An arginine on a β-strand, flanked by isoleucine and valine side chains, offered both charge and a greasy surface at this site on the S4 domain protein from Veillonellaceae.

The target sequence: MYIIQITGEYIQLDQLLKKEGLIQTGGETAIFLSEHKVSLNGIKVFEKRKKIRSGDALTIDETVYRIVGVNE

The starting binder, a nanobody: EVQLVESGGGLVQPGRSLTLSCAASGFTIGDYFMGWYRQAPGKQRELVAAIELGSTAYIDSVRGRFTISRDNAKNSIYLQMNSLRPEDTALYYCARIGGPYGSSSNTEYWGQGTQVTVSS

Modelled complex:
């Protein structure tokens, strides 16, 4: 379980993957989604720019990332 | 019915400590993403600390001074606040931030808050 702090109302999936070092560029997101099981709040994610908000749970394979907004 | 009841606030001098408590009812607190938020007059509500399972997160201004903890037997979370500063003055809220893992539900719940005033 990891808790990720974000600023602002949301973060896009490509930005989050880059922020966490799981990809190097946003352009790699489509390949990442094809190679990994990614779900948001139990629902499979297909959109590379999916908006992820405070309170959300992002699961990548077997790892859970919980999202929390700061300075809201 | 989900309820969150904060307590432990008060008026204290700078450098002193307080412990805030949040008693939860209507759900099992250990299954949820929980946190403490604060709102000073004229400011936006801001995260202070969050907890889920064994993982915690803090905003930079409180890191090393505040400690969030959970007691599943009492269905409660706590915020230990050490080395309090005037800028920590705010109404502190307990919150259920997110649902259980794999849940599609993401309804936030908030308590009424407990006032912390740090004044010299």
């Amino acid at each position: 379980m990891y808790i990720i702090q974000i600023t602002g109302e949301y973060i896009q999936l490509d930005q989050l993957l880059k922020k966490e070092g799981l990809i190097q560029t946003g352009g790699e997101t489509a390949i990442f989604l094809s190679e990994h099981k990614v779900s948001l709040n139990g629902i499979k994610v297909f959109e590379k720019r999916k908006k992820i908000r405070s309170g959300d749970a992002l699961t990548i394979d077997e790892t859970v990332y919980r999202i929390v907004g700061v300075n809201e | 019915e989900v309820q969150l009841v904060e307590s432990g606030g008060g008026l204290v001098q700078p450098g002193r400590s307080l412990t805030l408590s949040c008693a939860a009812s209507g759900f099992t607190i250990g299954d949820y993403f929980m946190g403490w938020y604060r709102q000073a007059p004229g400011k936006q509500r801001e995260l202070v600390a969050a907890i889920e399972l064994g993982s915690t997160a803090y905003i930079d201004s409180v890191r090393g001074r505040f400690t969030i903890s959970r007691d599943n037997a009492k269905n409660s979370i706590y915020l230990q606040m050490n080395s309090l500063r005037p800028e920590d003055t705010a109404l502190y809220y307990c919150a259920r931030i997110g649902g259980p893992y794999g849940s599609s539900s993401n309804t936030e719940y908030w308590g009424q808050g407990t006032q912390v005033t740090v004044s010299s």

Numbering runs sequentially along each chain, without an antibody scheme. All structures and binding outcomes here were computed, not measured.

At the start, binder E52 formed a salt bridge with that arginine, target R66, while binder F33 lay against target I3, R66 and V68. Each trial changed the best design so far, the parent sequence.

## Trial 1

With S104G and E108N, predicted affinity went up. In CDR3, E108 had only grazed target S54, whereas N108 hydrogen-bonded to it; G104 stayed peripheral. The framework gained contacts with target T7, G69 and V70, although binder G99 lost its backbone bond to target R66. Neither change could be credited alone, and both were carried forward.

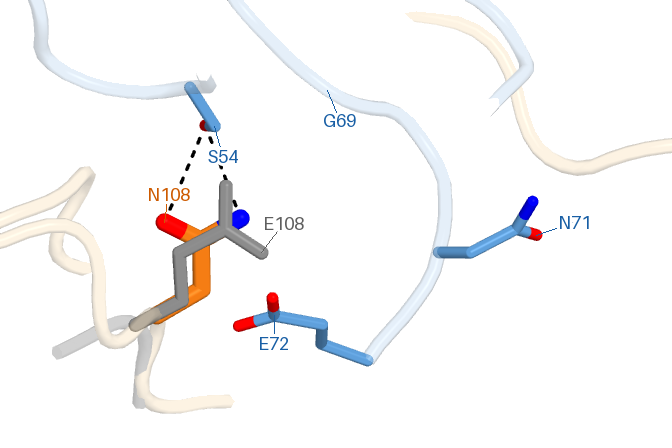
E108N, with the old side chain in gray, the new in orange, and target S54, G69, N71 and E72 in blue. In every panel, a dashed line is a polar contact in that particular model; a bond that most other predictions lack is treated as absent in the text.

## Trial 2

G104K behaved in the model as a weaker binder. Glycine had brushed target N41 and D56, but lysine found no lasting partner, even with that acid nearby. Perhaps the loop needed glycine's flexibility.

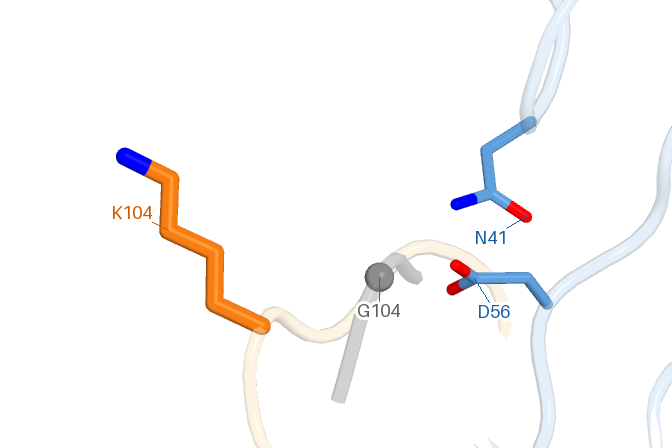
G104K beside target N41 and D56.

## Trial 3

For A50D with Y101W, computed binding deteriorated sharply. Binder A50 had skimmed target M1, and Y101 had rested on target A57 and R66. The variant could not be placed reliably, so either the new charge or the larger ring may have been responsible.

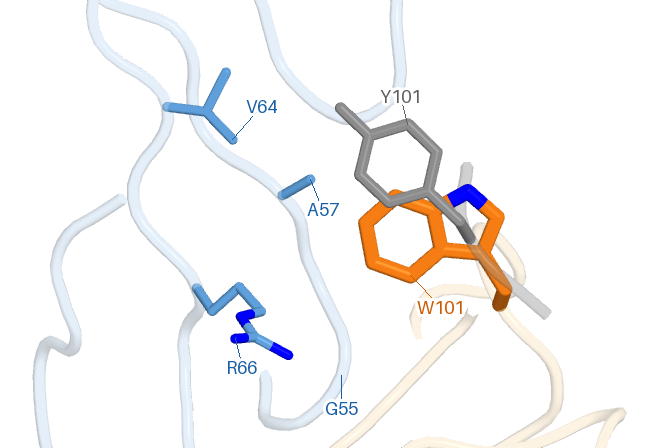
Y101W with target G55, A57, V64 and R66.

## Trial 4

The variant with Y101F and G104P was predicted to bind worse. It removed a hydroxyl from the ring against target R66 and put a rigid proline in CDR3. No dependable structure emerged to separate those effects.

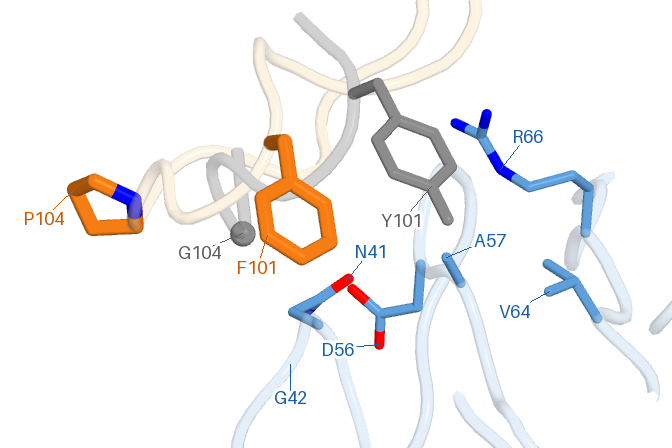
Y101F and G104P near target N41, D56, A57 and R66.

## Trial 5

With E52D and N106K, expected affinity went down. Binder N106 had leaned on target R53 and hydrogen-bonded to target D56 and the S54 backbone. Lysine may have fitted that network poorly, but the acid facing target R66 was also shortened, and the new geometry was uncertain.

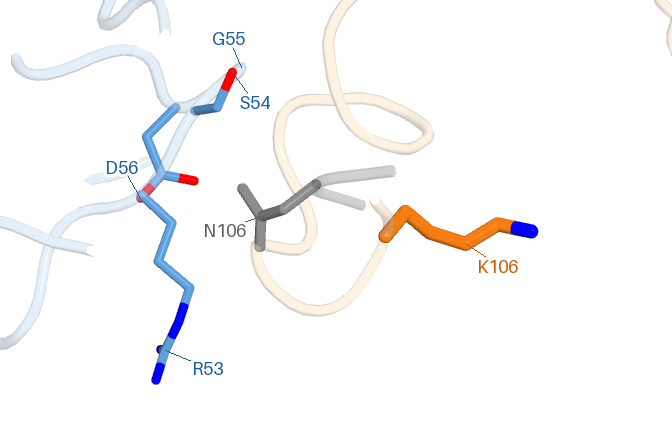
N106K among target R53, S54, G55 and D56.

## Trial 6

I51V with E52Y gave a severely compromised binder in the prediction, with no clear placement. In CDR2, I51 had hardly reached target M1, while E52 held the salt bridge. Losing that charge was a plausible cause, though not an isolated one.

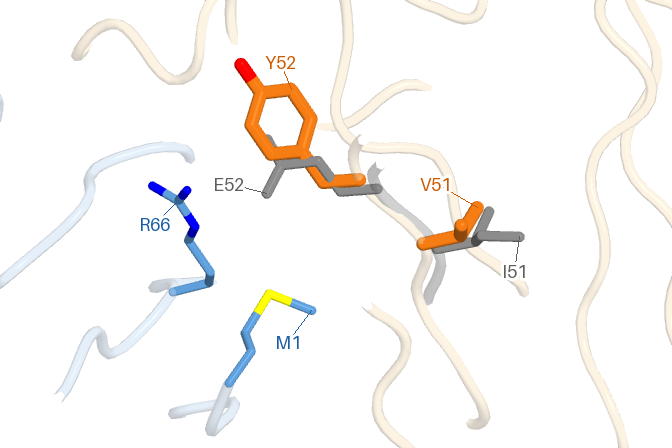
I51V and E52Y near target M1 and R66.

## Trial 7

For S55Y with N108F, modelled binding fell far below the parent sequence. Binder S55 had hydrogen-bonded to the backbone of target M1, and binder N108 to target S54. Bulky rings probably could not replace those small polar groups, although their own contacts remained unresolved.

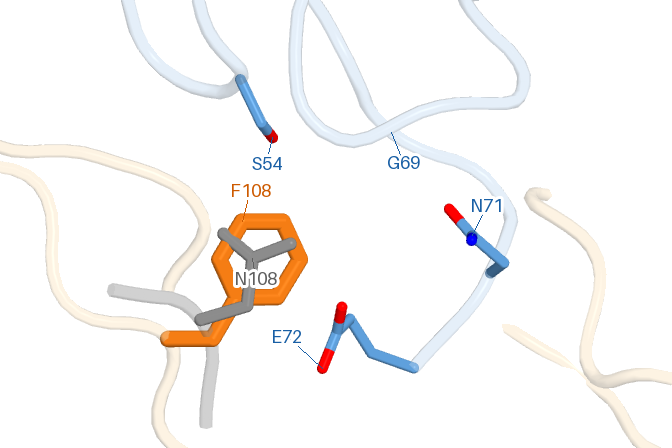
N108F with target S54, G69, N71 and E72.

## Trial 8

The N106D variant was expected to bind worse, and had no trustworthy docking. Aspartate kept asparagine's shape but could not donate its hydrogen bonds. It likely also repelled target D56, a former partner.

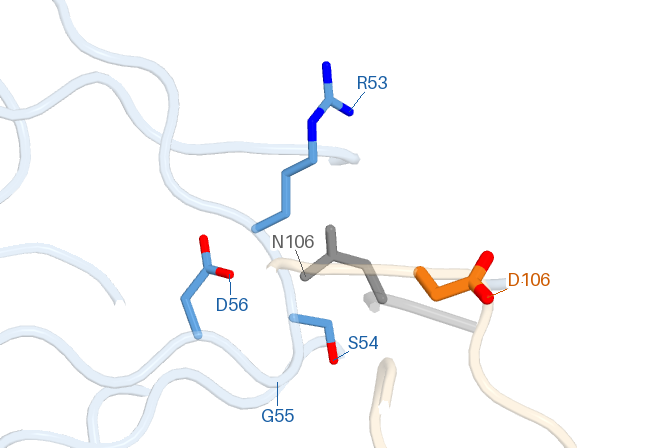
N106D beside target R53, S54 and D56.

## Trial 9

With S55F and A57L, predicted affinity dropped. These small CDR2 residues had sat against target M1 and I3, respectively. Larger ones may have crowded that strand, but no firm arrangement showed how.

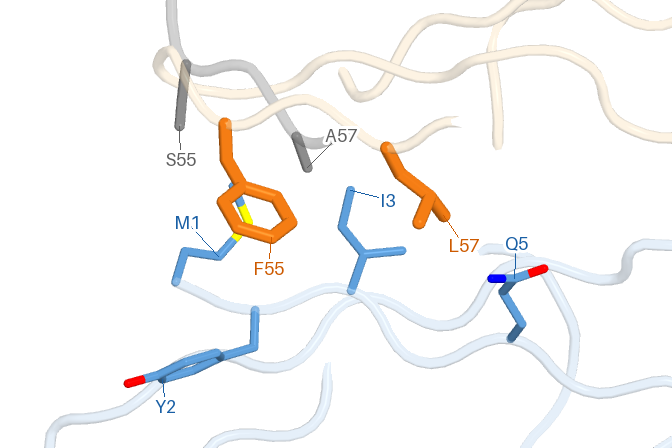
S55F and A57L along target M1, Y2, I3 and Q5.

## Trial 10

E52D alone behaved as a poorer binder in the calculation. Aspartate kept the salt bridge to target R66 and also met M1. However, binder S55 lost its bond to target M1, and binder Y101 left target A57. The shorter acid apparently reached the arginine at a cost to other contacts.

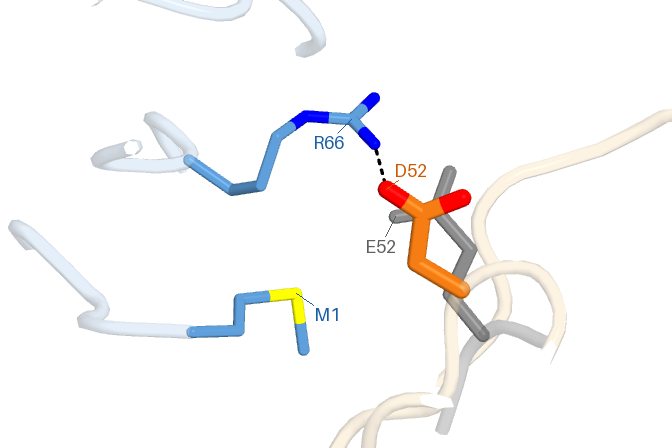
E52D with target M1 and R66.

## Trial 11

For T56G with N108H, predicted binding deteriorated greatly, and the complex was poorly defined. Binder T56 had only grazed target M1, but glycine may have loosened CDR2. Histidine, though polar, may also have missed asparagine's bond to target S54.

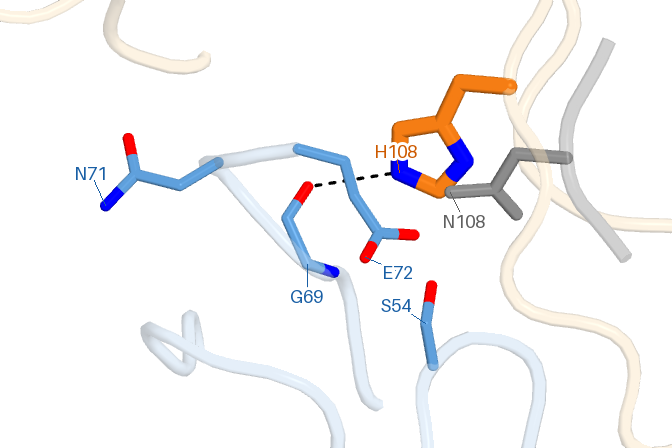
N108H near target S54, G69, N71 and E72.

## Trial 12

The variant with E52D and Y101N bound worse in the model. Both original residues had contacted target R66, and the smaller replacements yielded no settled structure. E52D had already hurt alone, so the asparagine's share was unclear.

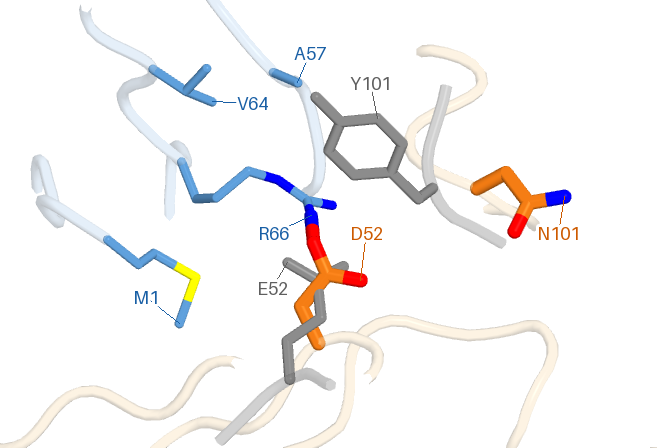
E52D and Y101N with target M1, A57, V64 and R66.

## Trial 13

With T56L and N106L, computed affinity fell steeply. Leucine could not make binder N106's hydrogen bonds to target S54 and D56. That seemed the likelier cause, but with no reliable placement, the CDR2 change could not be excluded.

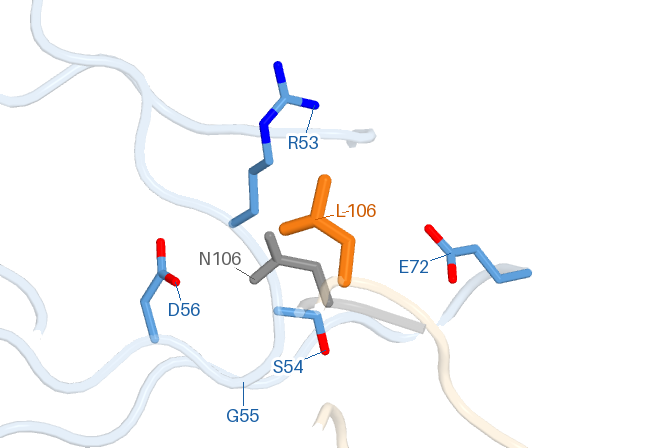
N106L, overlaid on the earlier complex, with target R53, S54 and D56.

## Trial 14

Y101I behaved as a greatly improved binder in the prediction. Isoleucine kept tyrosine's contacts with target A57 and R66 and added N41, while binder E52 settled against target M1. A compact, branched hydrophobe seemed to fit this patch better than a flat ring. The change joined the parent sequence.

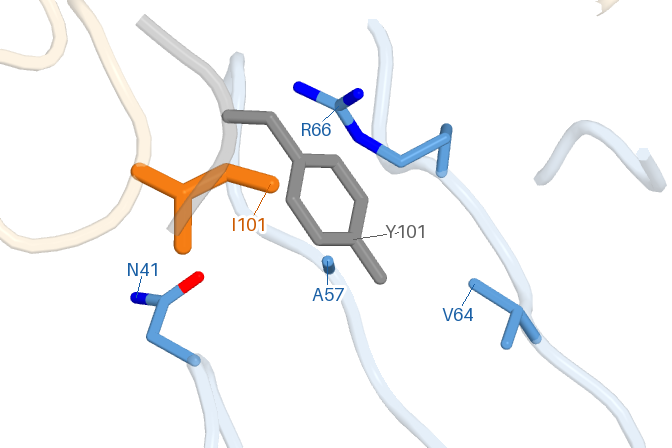
Y101I among target N41, A57, V64 and R66.

## Trial 15

For Y58T with I101F, expected binding worsened sharply. Binder position 58 had no consistent contact before or after. Phenylalanine kept target N41 but lost A57 and R66, suggesting that reaching N41 was not enough, although Y58T may have acted indirectly.

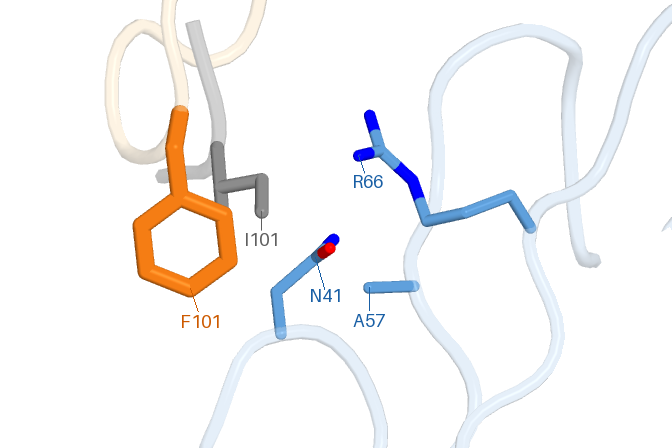
I101F with target N41, A57 and R66.

## Trial 16

The G98T variant was predicted to bind far worse. This CDR3 glycine had lightly touched target S54 and G55, and threonine left the binding mode undetermined. There may have been no room for a side chain, or the backbone may have needed angles that glycine allows.

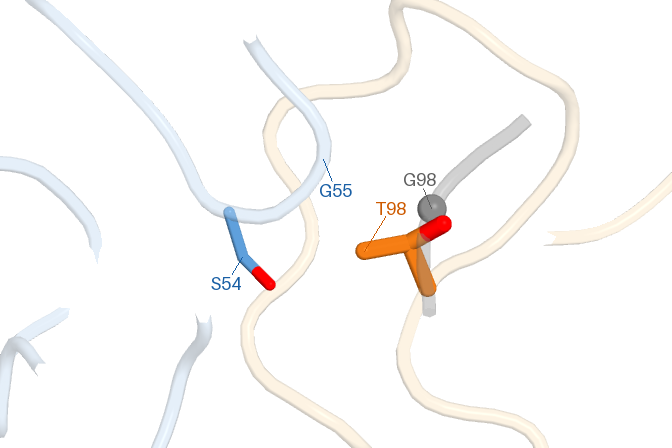
G98T beside target S54 and G55.

## Trial 17

With L53G and T56W, modelled affinity rose. Binder position 53 still had no regular partner, and position 56 merely traded a glancing contact with target M1 for one with I3, which explained little. The nanobody shifted, however: framework Y37 and R45 engaged target E72, and binder L47 reached target Q5, while some contacts with target M1, T7 and V70 disappeared. The benefit may have come from that repositioning. Both changes were kept.

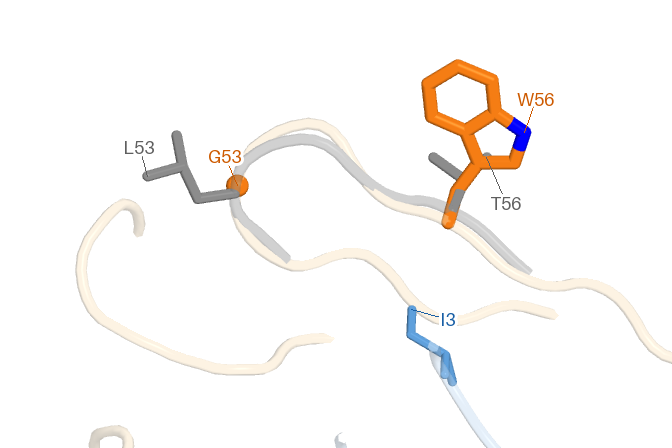
L53G and T56W, with the old binder overlaid on the new pose, and target I3.

## Trial 18

F33P with E52R behaved as a much weaker binder in the model, with no credible docking. Proline removed the CDR1 ring covering target I3, R66 and V68, and arginine put a positive charge opposite target R66. Either could have been enough.

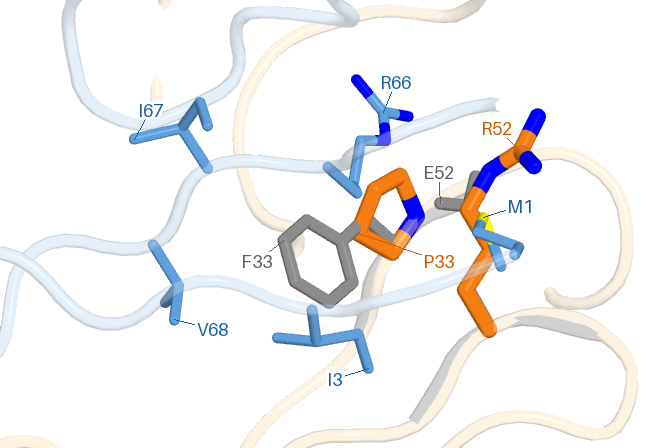
F33P and E52R, overlaid on the earlier complex, with target M1, I3, R66 and V68.

## Trial 19

For I97S with G99E, predicted binding declined steeply. In the parent sequence, I97 pressed on target V68 and the G99 backbone bonded to target R66. The new contacts were uncertain, but serine probably gave up hydrophobic packing, and glutamate may have distorted the loop.

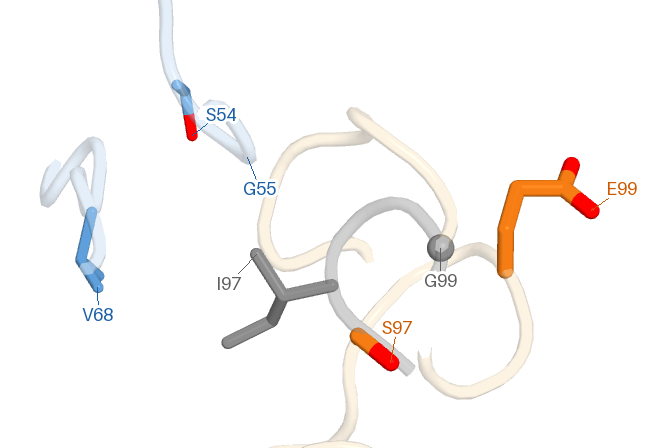
I97S and G99E near target S54, G55 and V68.

## What this target wants

The best design came from trial 17 and carried L53G, T56W, Y101I, S104G and E108N. It had a confidently modelled interface and was predicted to bind far better than the start.

Its sequence: EVQLVESGGGLVQPGRSLTLSCAASGFTIGDYFMGWYRQAPGKQRELVAAIEGGSWAYIDSVRGRFTISRDNAKNSIYLQMNSLRPEDTALYYCARIGGPIGSGSNTNYWGQGTQVTVSS

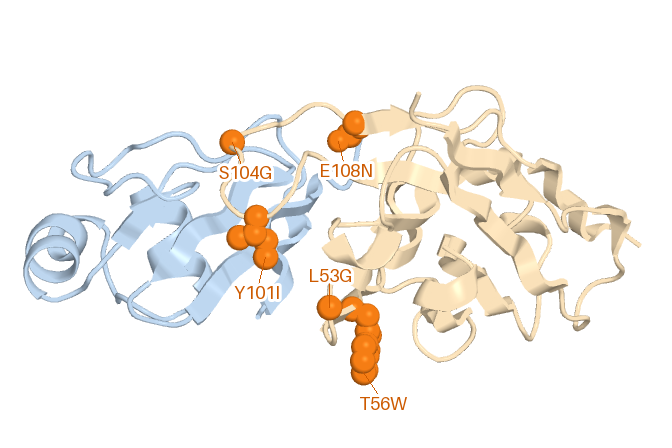
The final complex, with the target pale blue, the binder pale orange and the changed side chains as orange spheres.

The predictions favored hydrophobic cover over target I3 and V68, supplied by binder F33, L47, A57 and I97. Around target R66, they preferred glutamate to aspartate at binder position 52, and isoleucine to an aromatic ring at 101. Hydrogen bonds surrounded this core: binder S55 to target M1, binder N106 to target S54 and D56, and the framework to the target's C-terminal tail.

They also favored keeping the binder's glycines at 98 and 104 and, on the weaker evidence of paired changes, G53 with W56, G99 and N108. The things to avoid in the binder were an acid at 106 and, less certainly, bulk at 55 or 108 and loss of the negative charge at 52.